Biochemist: How can a small helical binder cover exposed aromatic and methionine side chains while satisfying the charged groups around them? That is the problem at this site on a nuclear transport factor 2 family protein.

The target sequence is: MEAQQLVHKIATTEETKSYLMLVLDAFQNMDYHKLNDLLDEEAYYEDMKKTAFIYKQMQIFKELRKKEDTYLNLSTNICTGCLCNDPQPVFVFTGNNSGLKYAIIIEFTEGEITDIYRCSEQSDWLDGMMPF

The starting minibinder, 63 residues long, is: GMTKEEIIDELEDEIGRLFDAQEEFSEKELQNMAAEIDSFLRRLNKVDSEEDIQRIYQEAINR

Predicted starting complex, target first:
């Protein structure tokens, strides 16, 4: 499945599609400032406050940049999760130099992003990843 | 002297060190301290001249 097709399946309005595409673009450019500007100030992602979530993304992006990545190529895959959960489509960001993968699940409810979290199954391990 | 990229990397590392030391600070204190450093990072991203880059860095280290 192409990434644009996945966007169209999970975002039901043109406004929501445009918003999601801006969020994906920020990940592709490893632009945590743009992510900070786009995401809800009072929201939680990965069970952490937005601010903590953003600086976790900063640290992930720094590790990718240490591998000489300057852009993340976007594709999709399936995250099977635990045995009790249904498979979920994921956005896969691949470093343009390293080939390292960082995969995320974006959850939508009623046209709003309600969560963004890492898919361990489809992501490579990054040595400097901070637990927060 | 340090390049723009090196200055940005150093300030980002400083934010990382704050969250490594999170047991010493409340969540609100960490957010405020990180936001202060981040304000300098945002200013650095908007300038290209060596003069402006060094001025912003001097303000950051003297905060």

Structural biologist: Every structure and outcome here is computed, with no binding measurements behind it. Each round compares a mutation with the incumbent, the best design so far.

Biochemist: Binder I15, in helix 1, rests against target Y55 and M58. Which way would I15K move binding?

Structural biologist: Sharply downward, in the prediction, with no reliable binding mode left. Lysine probably puts charge where those side chains need hydrocarbon.

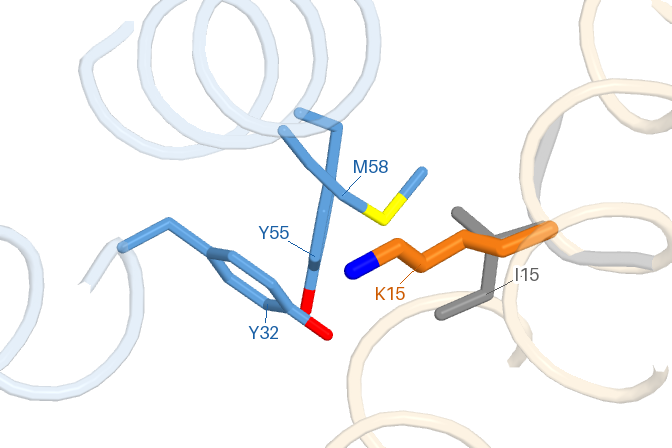
I15K (old side chain gray, new orange) overlaid on the earlier pose, with target Y32, Y55 and M58 in blue. Dashes in these pictures mark polar contacts in a single prediction; a bond that most other predictions lack is treated as absent in the text.

Biochemist: Binder Q31, in helix 2, lies against target T51. Tell me plainly whether Q31W helps or harms.

Structural biologist: It harms predicted binding, and the binder's placement becomes uncertain. The rigid indole may be too bulky there.

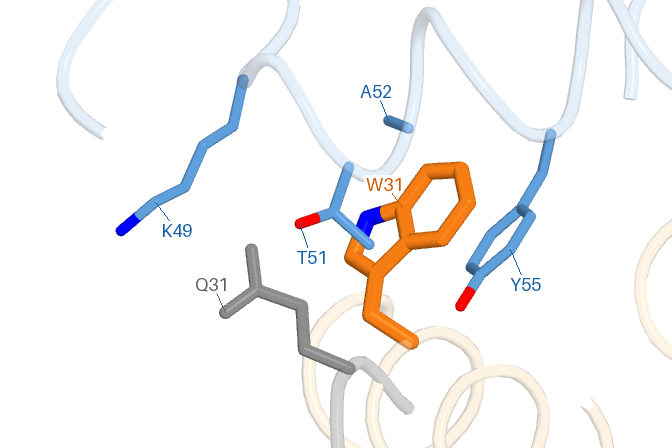
Q31W with target K49, T51, A52 and Y55.

Biochemist: Binder F19, in helix 1, contacts target Y55 and F132. How does F19L stack up against the incumbent?

Structural biologist: Behind it in predicted binding, without a dependable pose. Leucine is hydrophobic too, but presumably cannot replace a flat ring among aromatics.

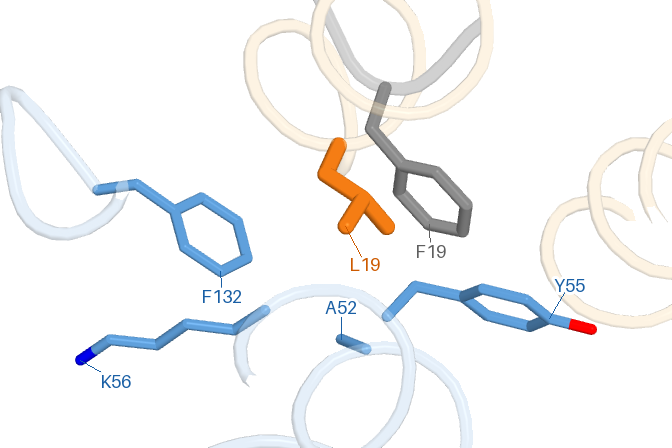
F19L with target A52, Y55, K56 and F132.

Biochemist: Binder D9, in helix 1, makes a salt bridge and a backbone hydrogen bond with target K62. Gain, loss or no change from D9Q?

Structural biologist: A large predicted loss, with no convincing complex. A neutral amide cannot form that salt bridge, which likely matters.

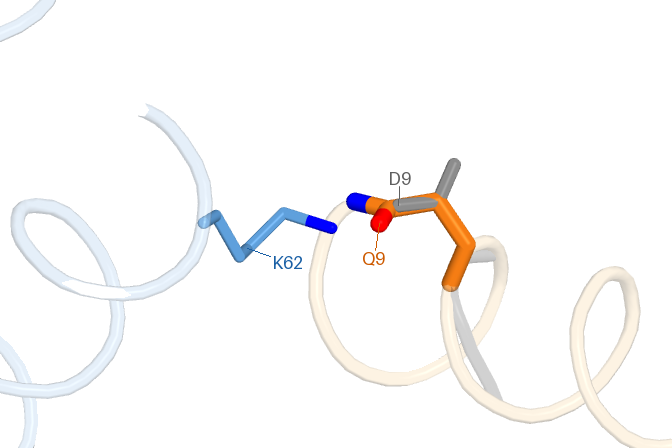
D9Q overlaid on the earlier pose, with target K62.

Biochemist: Binder A34, in helix 2, sits against target Y55. Does binding survive A34P intact?

Structural biologist: No, it is predicted to weaken greatly, and the pose is unresolved. Proline lacks a backbone NH and probably distorts the helix.

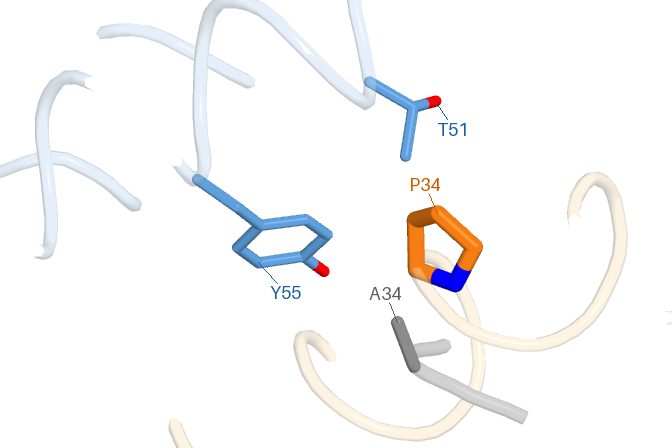
A34P overlaid on the earlier pose, with target T51 and Y55.

Biochemist: Binder D13, in helix 1, also pairs with target K62. Should I worry that D13F might wreck binding?

Structural biologist: Yes, predicted binding worsens severely, leaving no trustworthy arrangement. The lysine apparently needs a counter-charge more than a neighboring ring.

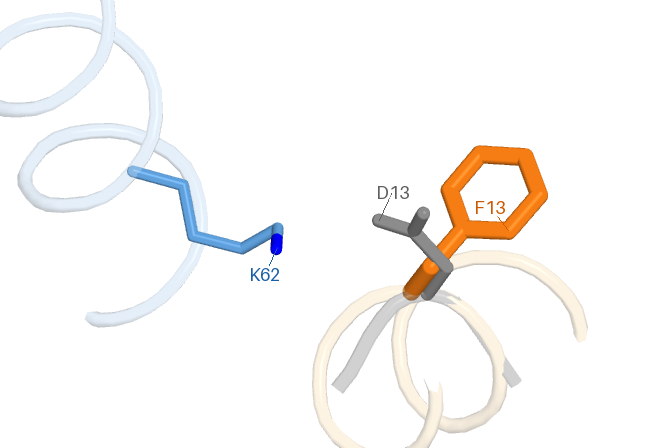
D13F overlaid on the earlier pose, with target K62.

Biochemist: Binder G16, in helix 1, only grazes target M58 and Q59. In what direction, if any, would G16I move binding?

Structural biologist: Upward, by prediction, so this becomes the incumbent. Isoleucine nestles against target M58, Q59 and K62, probably filling space that glycine leaves empty. It also suits a helix better.

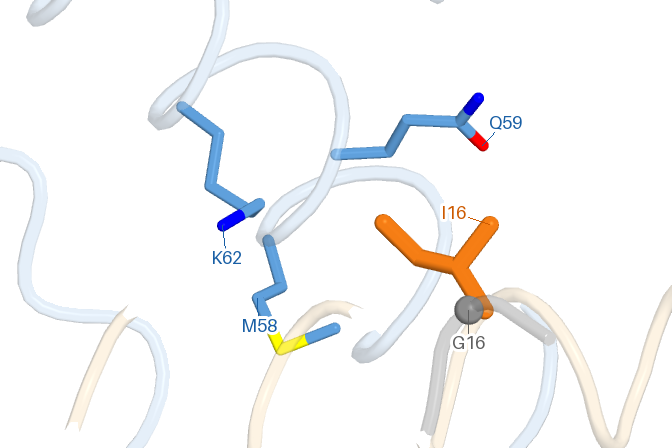
G16I with target M58, Q59 and K62.

Biochemist: Binder Q22, in helix 1, has no lasting contact with the target. Does Q22K help or harm?

Structural biologist: It harms predicted binding badly in this design, and no firm pose emerges. The contacts don't explain why.

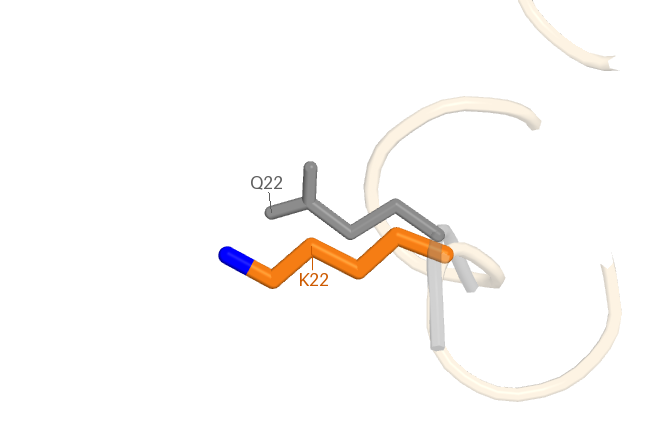
Q22K overlaid on the earlier pose, with no target residue close enough to draw.

Biochemist: Binder L41, in helix 2, just brushes target Y32 and H33. How does L41Q compare with the incumbent?

Structural biologist: Far behind in predicted binding, with its placement in doubt. Such light contact hardly explains that; leucine may support the binder's own fold.

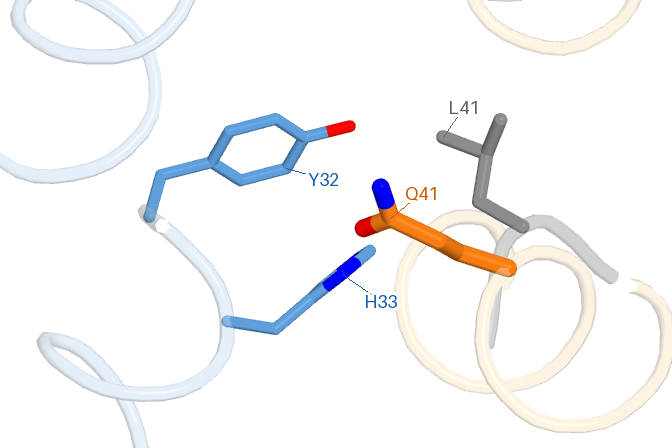
L41Q overlaid on the earlier pose, with target Y32 and H33.

Biochemist: The binder's new I16 leans on target M58, Q59 and K62. Gain, loss or no change from I16D?

Structural biologist: A heavy predicted loss, without a credible pose. Even with K62 nearby, burying a carboxylate against methionine is probably costly.

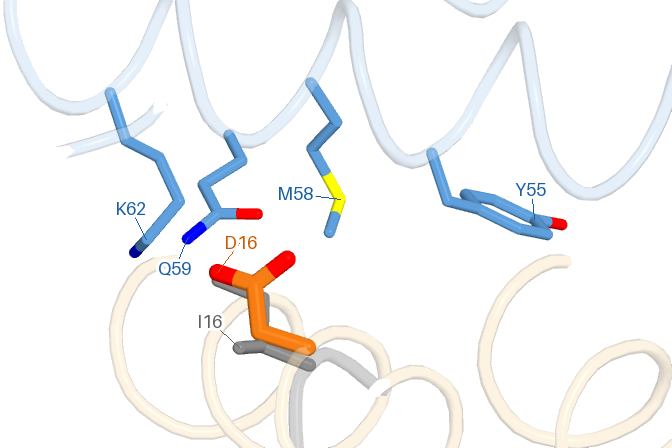
I16D overlaid on the earlier pose, with target Y55, M58, Q59 and K62.

Biochemist: Back to binder A34, against target Y55. Does binding come through A34V intact?

Structural biologist: Yes, it is predicted to stay about level, so alanine remains. Valine still touches Y55. Binder D38 gains a hydrogen bond to that tyrosine while binder Q31 loses target T51, changes that may offset each other.

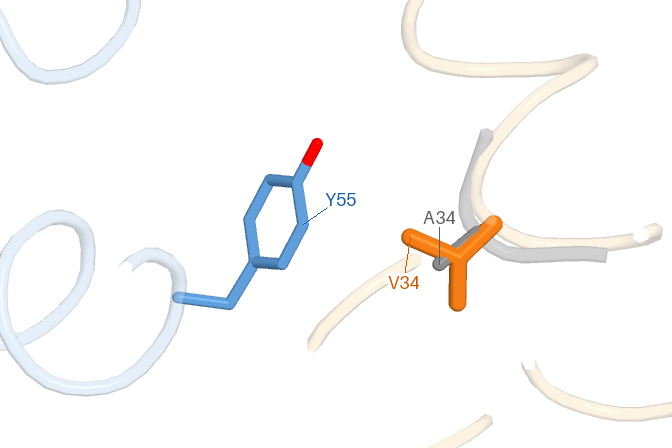
A34V with target Y55.

Biochemist: Binder D38, in helix 2, hydrogen-bonds to target H33 and lies against Y55. I'm worried D38E might ruin binding. Should I be?

Structural biologist: Yes, binding is predicted to worsen greatly. Yet glutamate hydrogen-bonds to target H33, N36 and Y55 and presses against H33. Those contacts don't explain the loss, though the longer side chain may fit with strain.

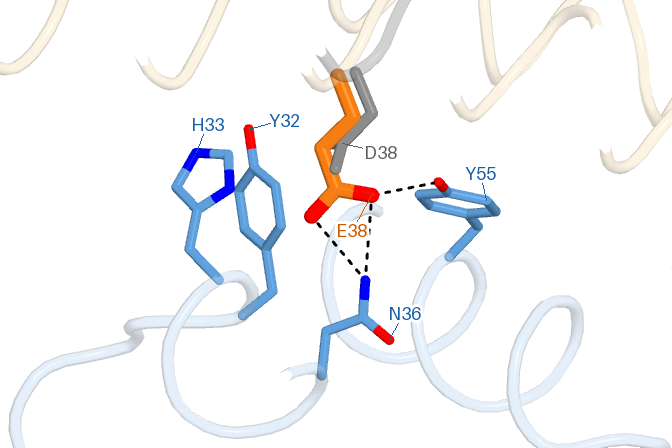
D38E with target Y32, H33, N36 and Y55.

Biochemist: Binder E12, in helix 1, hydrogen-bonds to target Y32, forms a salt bridge with K62, and lies against both and M58. Where would E12D move binding?

Structural biologist: Steeply downward in the model, with no settled pose. Aspartate keeps the charge but probably lacks the reach.

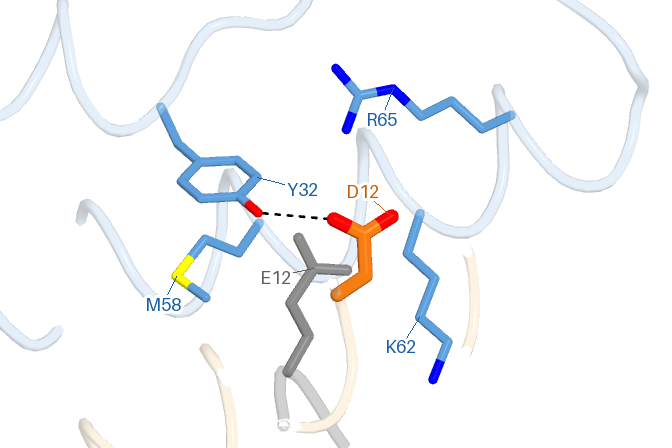
E12D with target Y32, M58, K62 and R65.

Biochemist: Take the same E12, among target Y32, M58 and K62. Plainly, does E12W help or harm?

Structural biologist: It greatly harms predicted binding, and the complex becomes uncertain. Tryptophan adds bulk and removes charge, so the position seems to need both glutamate's length and its carboxylate.

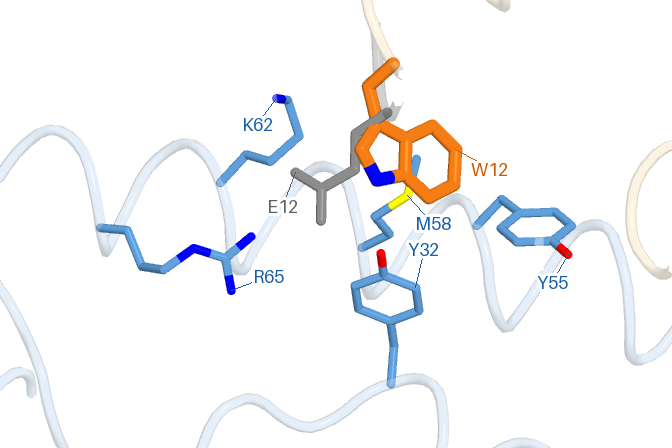
E12W overlaid on the earlier pose, with target Y32, Y55, M58, K62 and R65.

Biochemist: Return to binder L41, at the fringe of target Y32 and H33. How does L41F stack up?

Structural biologist: Far behind the incumbent in predicted binding, with no clear placement. Since glutamine also loses, leucine's shape may matter as much as its hydrophobicity.

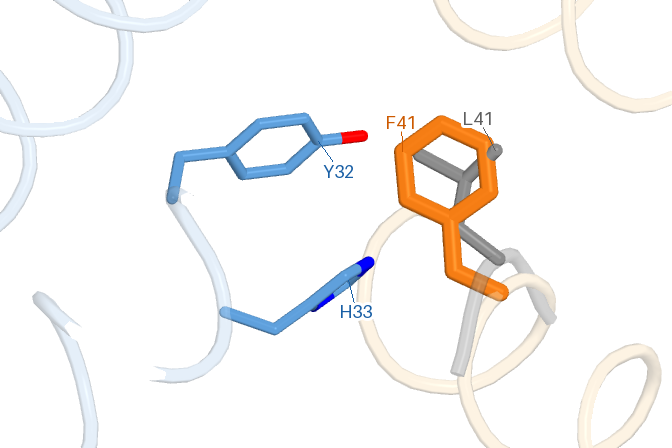
L41F with target Y32 and H33.

Biochemist: Binder D20, in helix 1, makes no persistent target contact. Gain, loss or no change from D20A?

Structural biologist: A predicted gain, and it joins G16I in the incumbent. Alanine lightly touches target M130, and binder D38 picks up a hydrogen bond to target Y55. Removing charge near the target's hydrophobic tail may help, as may alanine's preference for helices.

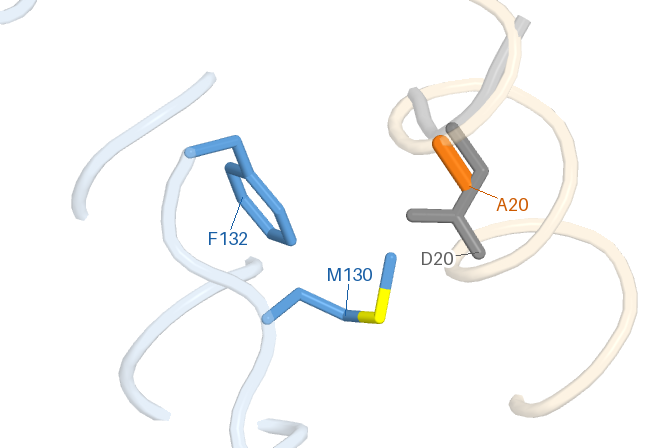
D20A with target M130 and F132.

Biochemist: In this incumbent, binder E12 still engages target Y32, M58 and K62. Does binding survive E12D now?

Structural biologist: No, predicted binding again falls sharply, with no dependable pose. The shorter reach seems costly in both backgrounds.

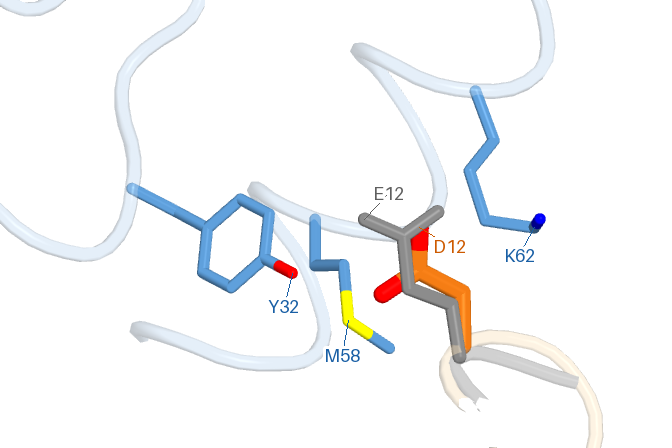
E12D overlaid on the earlier pose, with target Y32, M58 and K62.

Biochemist: Binder Q22 now skims target F132. Should I worry about Q22K here?

Structural biologist: No, it is predicted to enhance binding greatly, and it is carried forward. Lysine hydrogen-bonds to the backbone of F132, while binder D38 loses its bond to target Y55. F132 ends the modelled chain, so its terminal carboxylate may attract lysine. Only D20A separates this from the earlier Q22K variant, suggesting that alanine lets the lysine and the tail meet.

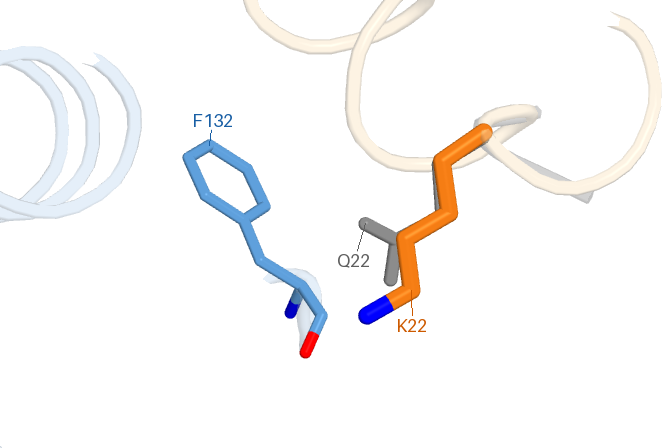
Q22K with target F132.

Biochemist: Binder N45, in helix 2, hydrogen-bonds to target H33. Which way, if any, would N45M move binding?

Structural biologist: Predicted binding stays about where it is, so asparagine is kept. Methionine rests against H33 instead, apparently an even trade for the hydrogen bond.

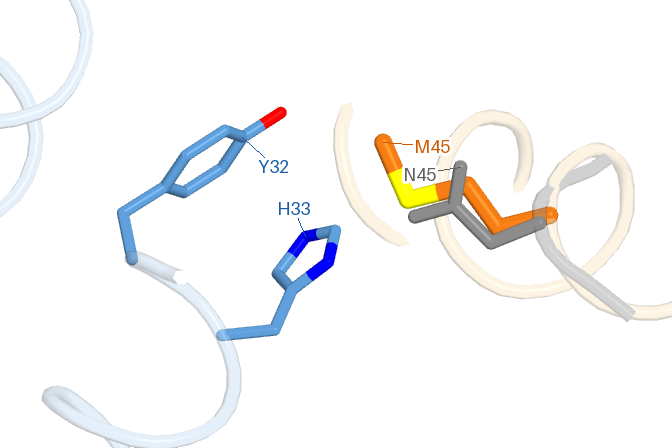
N45M with target Y32 and H33.

Biochemist: Which design is best overall?

Structural biologist: The one carrying G16I, D20A and Q22K. It is predicted to bind far better than the start, with a confidently modelled interface.

Its sequence is: GMTKEEIIDELEDEIIRLFAAKEEFSEKELQNMAAEIDSFLRRLNKVDSEEDIQRIYQEAINR

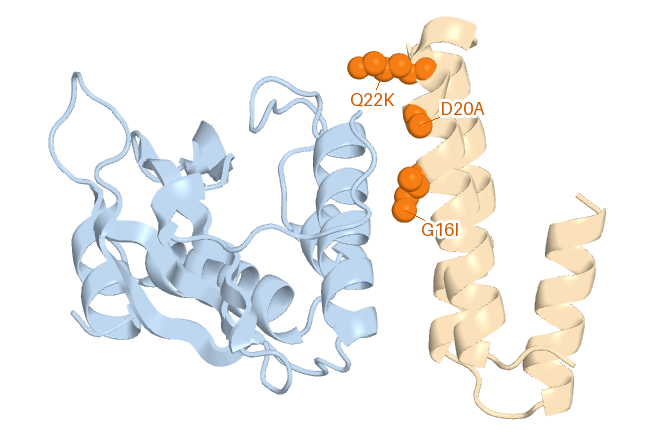
The final complex, with the target pale blue, the binder pale orange and side chains that differ from the start as orange spheres.

Biochemist: So what does this target want from a binder?

Structural biologist: The predictions favor a hydrophobic center on helix 1: binder I15 and I16 against target M58, and aromatic F19 against target Y55 and F132. Beside it, they favor acidic D9, E12 and D13 around target K62, with glutamate's full length at position 12. Near the target's tail they favor small, neutral A20, and K22 only once that alanine is present.

On helix 2 they favor keeping Q31, the short acid D38 and leucine at 41. Position 34 tolerates alanine or valine, and 45 asparagine or methionine. The final model also pairs binder E27 with target K49 and binder R42 with target D37, though no round tests either.

The predictions argue against charge at 15 or 16, proline at 34, and large rings at 12, 13, 31 or 41. Even conservative swaps such as E12D, D38E and F19L lower predicted binding, so side-chain length and shape need as much care as chemical class.